The starting design was a 74-residue minibinder that rested its third and fourth helices, and the loop between them, on the strands and neighbouring loops of a GNAT family N-acetyltransferase from Listeria. Every structure and binding effect described here was computed, not measured.

Target sequence: MLKKVDTKYFPLILTSLLSSATFHPLKALELYNNNNSCTLYTTPENNGLIGVRMSRNYCEILHIAVSPSFQERGIASLMIQQIINLNSSIEIIIVETDSEAVIFYEKFGFRSIKLPSKYPNVTRFFCVYNLKNT

Starting binder sequence: MTAKEELKRIIKKMRELIGNPKKVIKFLLKIFEEDEDMYKFLKELYEDFDDDDDDLKEILRIFIRKFERYLEEQ

Binder Phe41, Ile59, Ile62 and Phe63 gathered around target Phe126, on a largely hydrophobic surface that also included Ile92, Ile94, Ile113, Leu115 and Val128. From the binder's loop, Phe49 reached target Ile92, while binder Phe67 and Tyr70 lay against target Pro116. Salt bridges bordered this patch, joining binder Glu44 and Asp48 to target Arg111, binder Asp53 and Asp55 to target Lys132, and binder Lys66 and Arg69 to target Glu96. This design was the first baseline, and all changes below were made in the binder.

Design 1 carried p.Phe63Glu, and predicted binding was greatly reduced. In helix 4, Phe63 had rested against target Leu115 and Phe126; with glutamate there, the binder could not be placed reliably. A carboxylate is costly to bury among nonpolar side chains, which probably compounded the loss of the ring. The change was dropped.

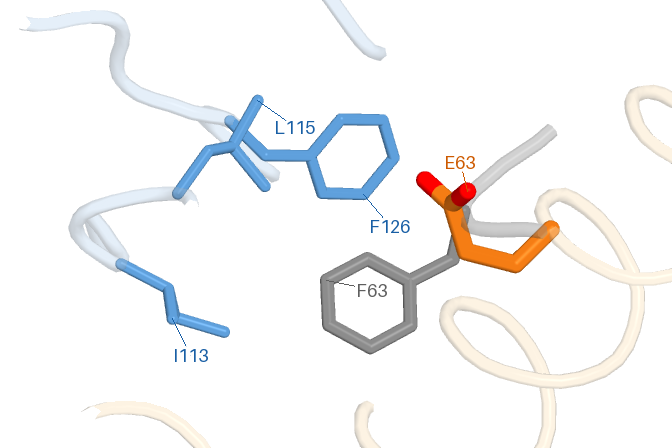
The p.Phe63Glu site beside target Ile113, Leu115 and Phe126, with the old side chain in gray, the new one in orange and target residues in blue. In every panel, a dashed line is a polar contact in that particular model; the text counts only contacts that most of the models share.

Design 2, p.Phe49Asn, was predicted to bind more weakly than the baseline and was set aside. The loop phenylalanine had touched target Ile92 and Lys132, whereas the variant had no dependable bound arrangement. A small, polar amide was presumably a poor substitute for a ring against isoleucine and the hydrocarbon stem of lysine.

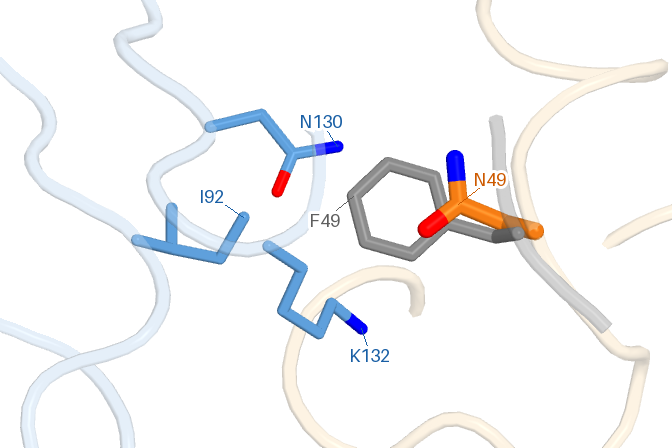
The p.Phe49Asn variant overlaid on the baseline pose, near target Ile92, Asn130 and Lys132.

With p.Phe49Asp in design 3, the modelled interaction also got weaker. The binder's placement was again uncertain, so no new contacts could be read. Aspartate resembles asparagine in size but is charged, and any attraction to target Lys132 apparently did not make up for the missing ring. The starting design remained the baseline.

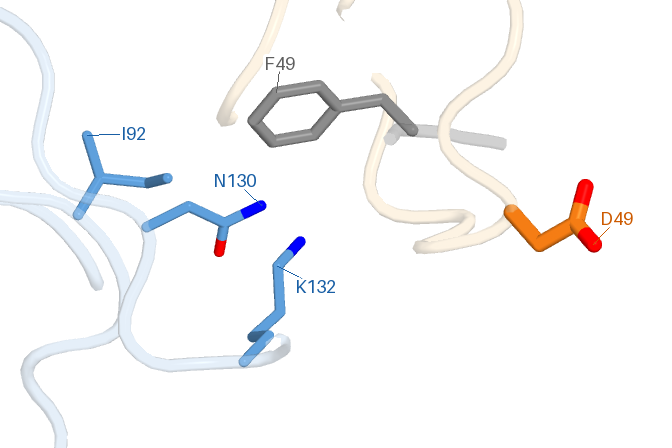
The p.Phe49Asp variant overlaid on the baseline pose, near target Ile92, Asn130 and Lys132.

Design 4 combined p.Leu45Val, p.Phe67Val and p.Glu73Gln, which together were expected to hurt binding. Binder Leu45 had made no lasting target contact, Phe67 had leaned on target Pro116, and Glu73 had only grazed target Lys118. No trustworthy complex emerged. Removing a ring from against proline could have mattered, as could altered packing within the binder, but the effects were not separable. None of the changes was kept.

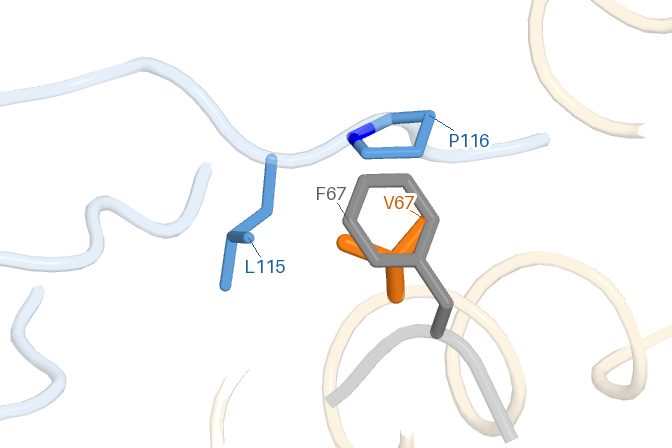
The p.Phe67Val site with target Leu115 and Pro116.

Design 5 combined p.Ala3Glu, p.Asp37Asn and p.Ile62Met, and predicted binding was greatly improved. Binder position 3 had no stable target contact before or after, and position 37 continued to brush target Ile113. Binder Ile62 had met target Tyr58, Ile94 and Phe126; methionine kept the latter two and exchanged Tyr58 for target Glu60. Meanwhile, binder Phe49 traded target Lys132 for Asn130, and binder Ile59 lost target Ile94. Flexible, unbranched methionine may have fitted the strand surface better, although no change was tested alone. All three were carried into the new baseline.

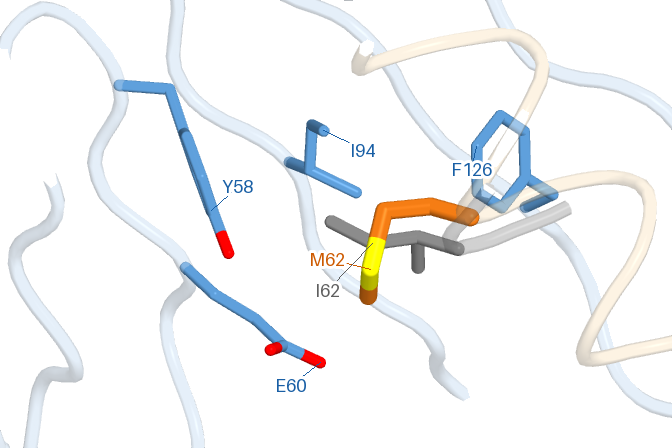
The p.Ile62Met site with target Tyr58, Glu60, Ile94 and Phe126.

Design 6 brought together p.Met38Glu, p.Phe41Asn and p.Asp55Tyr, and was predicted to bind much more weakly. Binder Glu38 kept methionine's contact with target Ile113 and added a hydrogen bond to the target Lys114 backbone. Where Phe41 had spanned target Arg111, Ser112, Ile113 and Phe126, asparagine held only Ser112, with hydrogen bonds. Binder Tyr55 touched target Tyr58 and Lys132 and hydrogen-bonded to Glu91, but the salt bridges from binder positions 53 and 55 to Lys132 disappeared. The new contacts, including several elsewhere, seemed unable to repay the lost hydrophobic cover and charge pairing. The set was discarded.

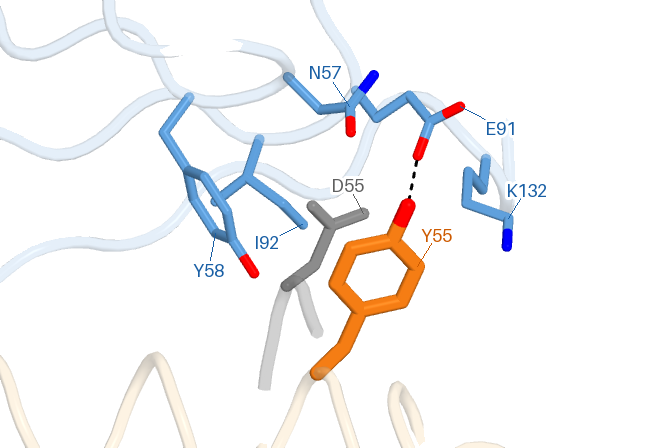
The p.Asp55Tyr site with target Asn57, Tyr58, Glu91, Ile92 and Lys132.

In design 7, p.Asp48Glu, p.Lys66Ala and p.Glu73Arg reduced predicted binding. The longer acid at position 48 retained the salt bridge to target Arg111 and hydrogen-bonded to Asn130 instead of Asn133. Binder Lys66 had lain along target Leu115 and Phe126 while pairing with Glu96; alanine reached only Leu115. Binder Arg73 formed its own bridge to Glu96, but came close to the similarly charged target Arg124. Lost lysine packing and added repulsion were both plausible costs, and design 5 stayed the baseline.

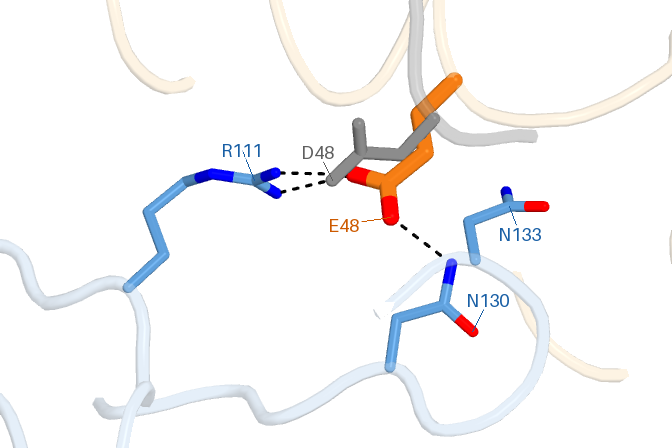
The p.Asp48Glu site with target Arg111, Asn130 and Asn133.

Design 8 carried p.Asp55Thr, a change expected to hurt binding. Aspartate had sat near the like charge of target Glu91 while pairing with target Lys132. Threonine removed that repulsion, stayed against target Ile92 and hydrogen-bonded to target Asn57 and Glu91. However, both it and binder Asp53 now lacked a bridge to Lys132, and binder Asp52 took up that pairing, itself close to Glu91. The original charge arrangement appeared to be worth more than the new hydrogen bonds, and Asp55 was retained.

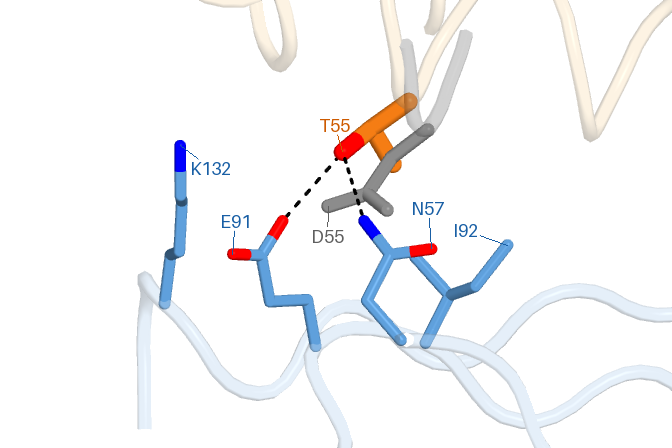
The p.Asp55Thr site with target Asn57, Glu91, Ile92 and Lys132.

For design 9, with p.Met38Ile, p.Asp48Glu and p.Glu58Met, the modelled interaction became much weaker. Each position kept its main target partner: Ile113, Arg111 and Tyr58, respectively. Only the backbone hydrogen bond from binder position 48 to target Asn133 went missing, so the contacts did not account for so large a decline. The baseline was left as it was.

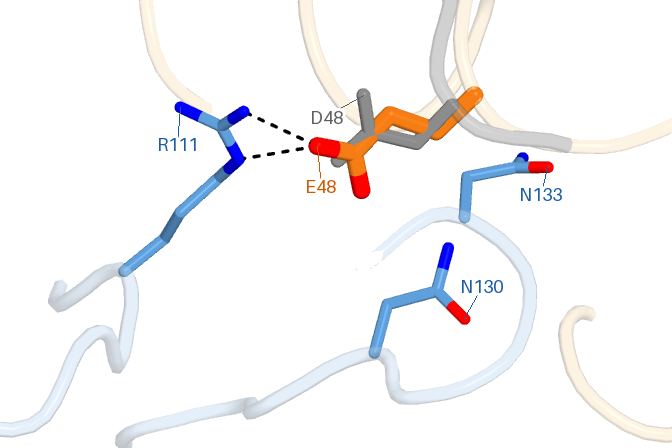
The p.Asp48Glu site in design 9, with target Arg111, Asn130 and Asn133.

Design 10 introduced p.Met38Gln, p.Asp48Leu and p.Phe49His, and predicted binding fell sharply. In the baseline, these positions had covered target Ile113, paired with target Arg111, and touched target Ile92 and Asn130, respectively. The variant could not be positioned with confidence. It made two hydrophobic contacts more polar and removed a salt-bridging charge, any of which might have contributed. All three changes were dropped.

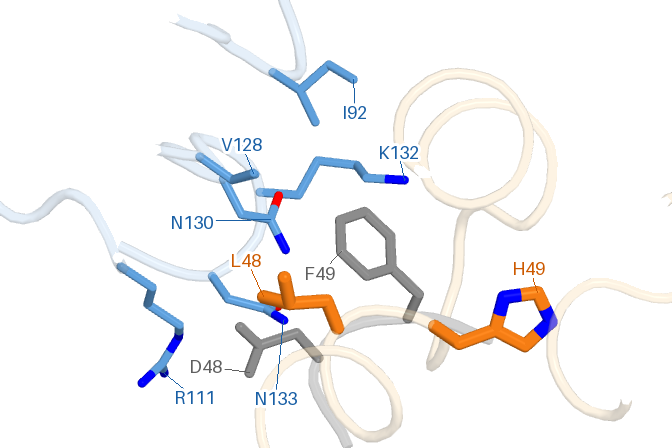
The p.Asp48Leu and p.Phe49His changes overlaid on the baseline pose, with target Ile92, Arg111, Val128, Asn130, Lys132 and Asn133.

Design 11, p.Met62Phe, was predicted to bind far more weakly. The ring kept methionine's contacts with target Glu60, Ile94 and Phe126 and added Glu96, but binder Lys66 lost its hold on Phe126. A bulky, rigid side chain may have crowded this part of the interface, even while touching more of the target. Methionine stayed.

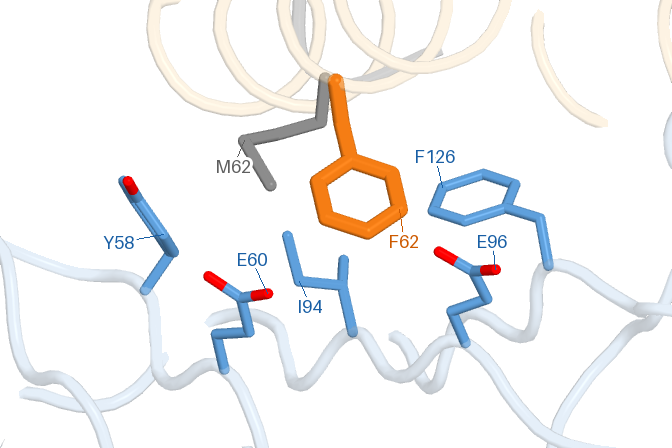
The p.Met62Phe site with target Tyr58, Glu60, Ile94, Glu96 and Phe126.

With p.Tyr70Phe in design 12, the modelled interaction got stronger. Both rings lay against target Pro116, Ser117 and Lys118, so the contacts offered no direct explanation. The tyrosine hydroxyl had shown no hydrogen bond to the target in the baseline, and removing it may have spared the cost of partly burying a polar group. This design became the baseline.

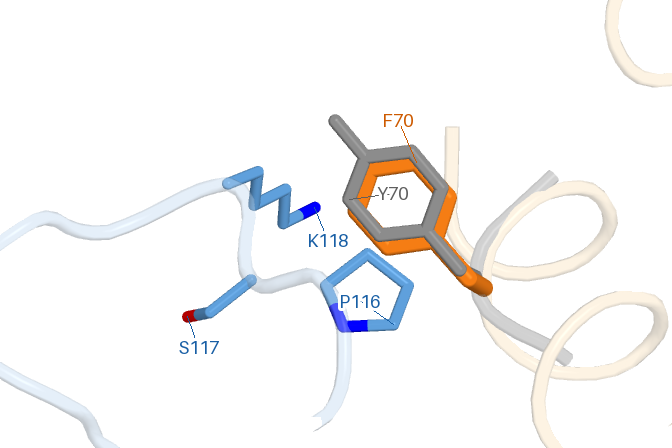
The p.Tyr70Phe site with target Pro116, Ser117 and Lys118.

Design 13 applied p.Met62Phe to the new baseline, and predicted binding was greatly reduced. Methionine had still been touching target Glu60, Ile94 and Phe126, and this time the variant gave no reliable complex. Seeing the penalty in two backgrounds supported the inference that a phenyl ring fitted poorly here. The change was again rejected.

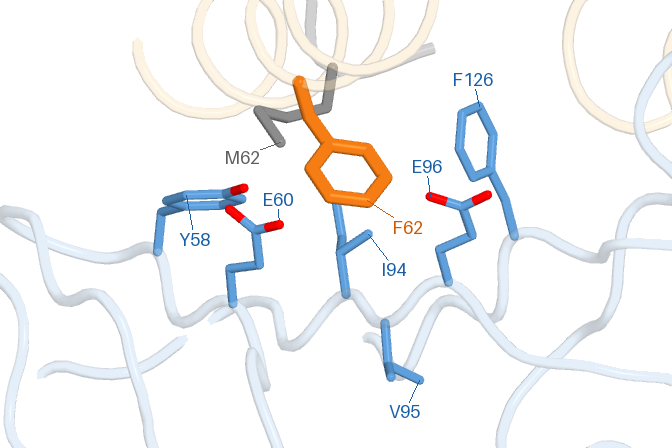
The p.Met62Phe site in design 13, with target Tyr58, Glu60, Ile94, Val95, Glu96 and Phe126.

Design 14 carried p.Glu58Leu, which was expected to hurt binding considerably. Leucine sat against target Tyr58, as glutamate had, and gained no other partner, while binder Asp48 lost its backbone hydrogen bond to target Asn133. These small differences left the size of the effect unexplained, but greater hydrophobicity alone was evidently not enough at this position. The change was not kept.

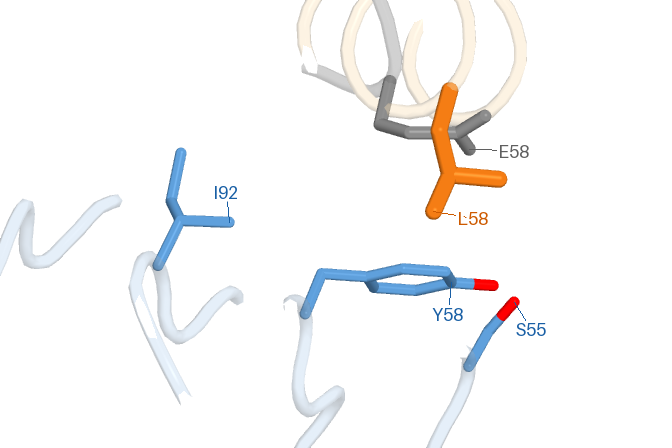
The p.Glu58Leu site with target Ser55, Tyr58 and Ile92.

In design 15, p.Phe49Thr made the modelled interaction much weaker. Phenylalanine had rested on target Ile92 and Asn130, and without it the binding arrangement was uncertain. Threonine offers a methyl group, but was probably too short and polar to cover the same surface. Design 12 remained the baseline.

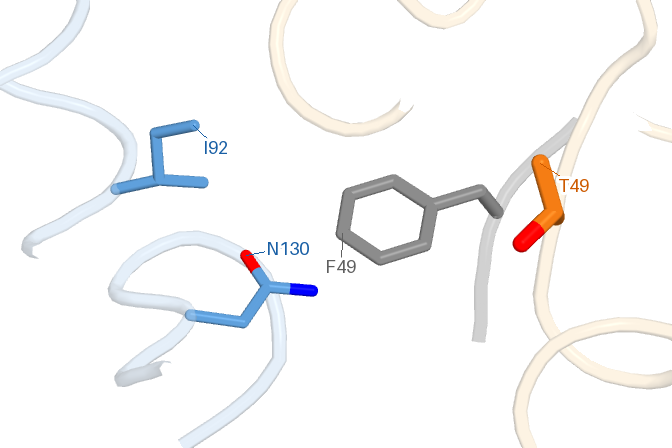
The p.Phe49Thr variant overlaid on the baseline pose, near target Ile92 and Asn130.

Design 16, p.Phe41Leu, was predicted to bind much more weakly and was discarded. The helix 3 ring had stretched across target Arg111, Ser112 and Ile113 to Phe126; the leucine variant found no convincing placement. Because leucine is also hydrophobic, the result suggested that the broad, flat shape of phenylalanine mattered here.

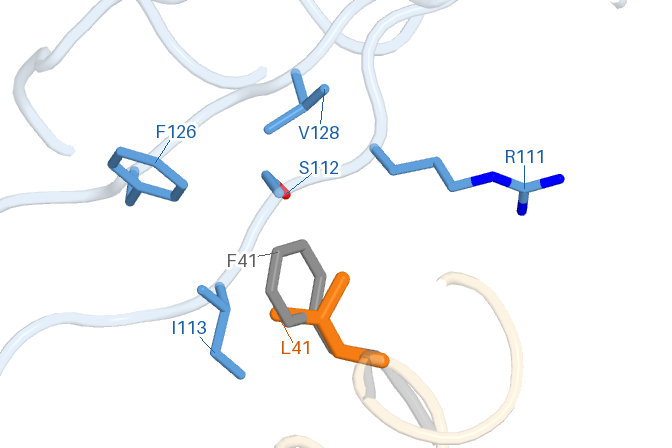
The p.Phe41Leu variant overlaid on the baseline pose, with target Arg111, Ser112, Ile113, Phe126 and Val128.

Design 17 applied p.Phe49Asn to the current baseline, and predicted binding dropped steeply. The ring that had met target Ile92 and Asn130 was gone, and no dependable complex was obtained. As in the starting background, a small polar residue seemed unable to do its job, and Phe49 was retained.

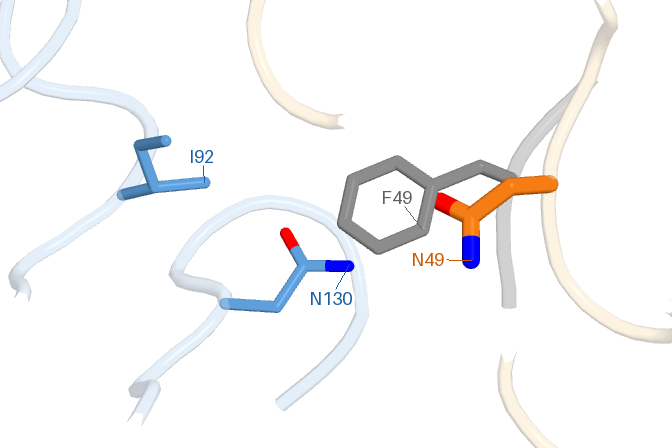
The p.Phe49Asn variant overlaid on the baseline pose, near target Ile92 and Asn130.

Design 18 carried p.Glu58Tyr and was predicted to bind more tightly. Glutamate had touched only the target's Tyr58, whereas the new binder tyrosine also reached target Ile92 and Ile94. Target Tyr58 additionally gained hydrogen bonds with the backbone of binder Asp54 and with binder Asp55, which now lay against it. The ring probably extended the hydrophobic interface in a way that leucine and methionine had not. The change was kept.

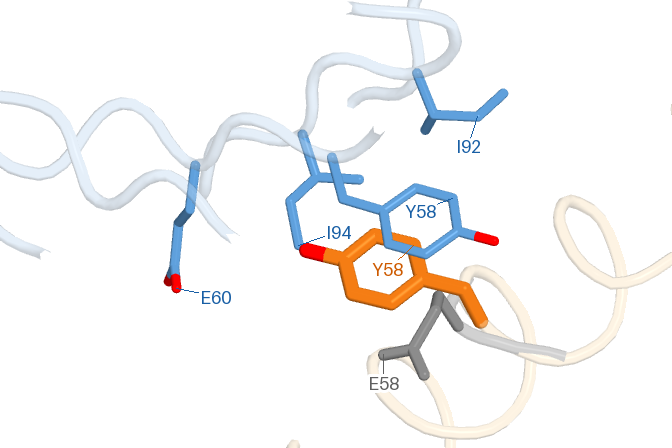
The p.Glu58Tyr site with target Tyr58, Glu60, Ile92 and Ile94.

Design 18 was the best overall, carrying p.Ala3Glu, p.Asp37Asn, p.Glu58Tyr, p.Ile62Met and p.Tyr70Phe. Its interface was modelled with confidence, and its predicted binding was greatly improved over the start.

Final binder sequence: MTEKEELKRIIKKMRELIGNPKKVIKFLLKIFEEDENMYKFLKELYEDFDDDDDDLKYILRMFIRKFERFLEEQ

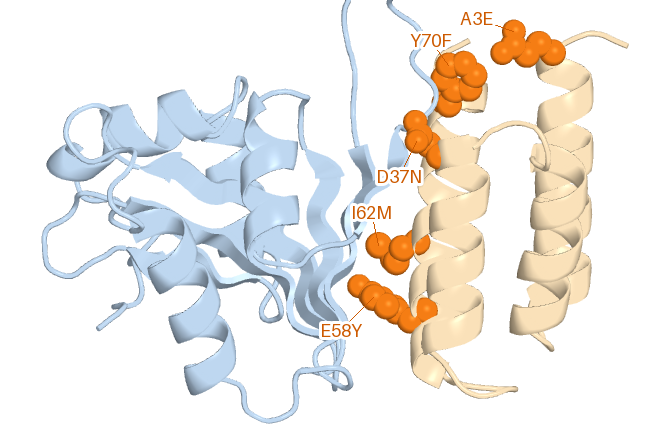
The whole final complex, with the target in pale blue, the binder in pale orange and side chains that differ from the start as orange spheres.

Against this target, the predictions favored a binder that covered the hydrophobic surface from target Ile92 through Phe126 to Pro116 with well-fitted side chains. On the binder, that meant phenylalanine at positions 41, 49, 63 and 70, tyrosine at 58, and flexible methionine at 62, although methionine's advantage over isoleucine was never isolated. Binder Met38, Ile59 and Phe67 completed the patch but were not tested individually. Around it, the favored designs kept acids at binder positions 44 and 48 facing target Arg111, acids at 53 and 55 facing target Lys132, and basic residues at 66 and 69 facing target Glu96; of these, only Asp55 was changed alone.

The predictions argued against small polar residues at binder position 49, an acid at 63, leucine at 41 or 58, a phenyl ring at 62, and trading the salt bridge at 55 for hydrogen bonds. Neither extra contacts nor extra hydrophobicity reliably strengthened the modelled interaction; a side chain's shape and charge apparently had to suit the surface beneath it.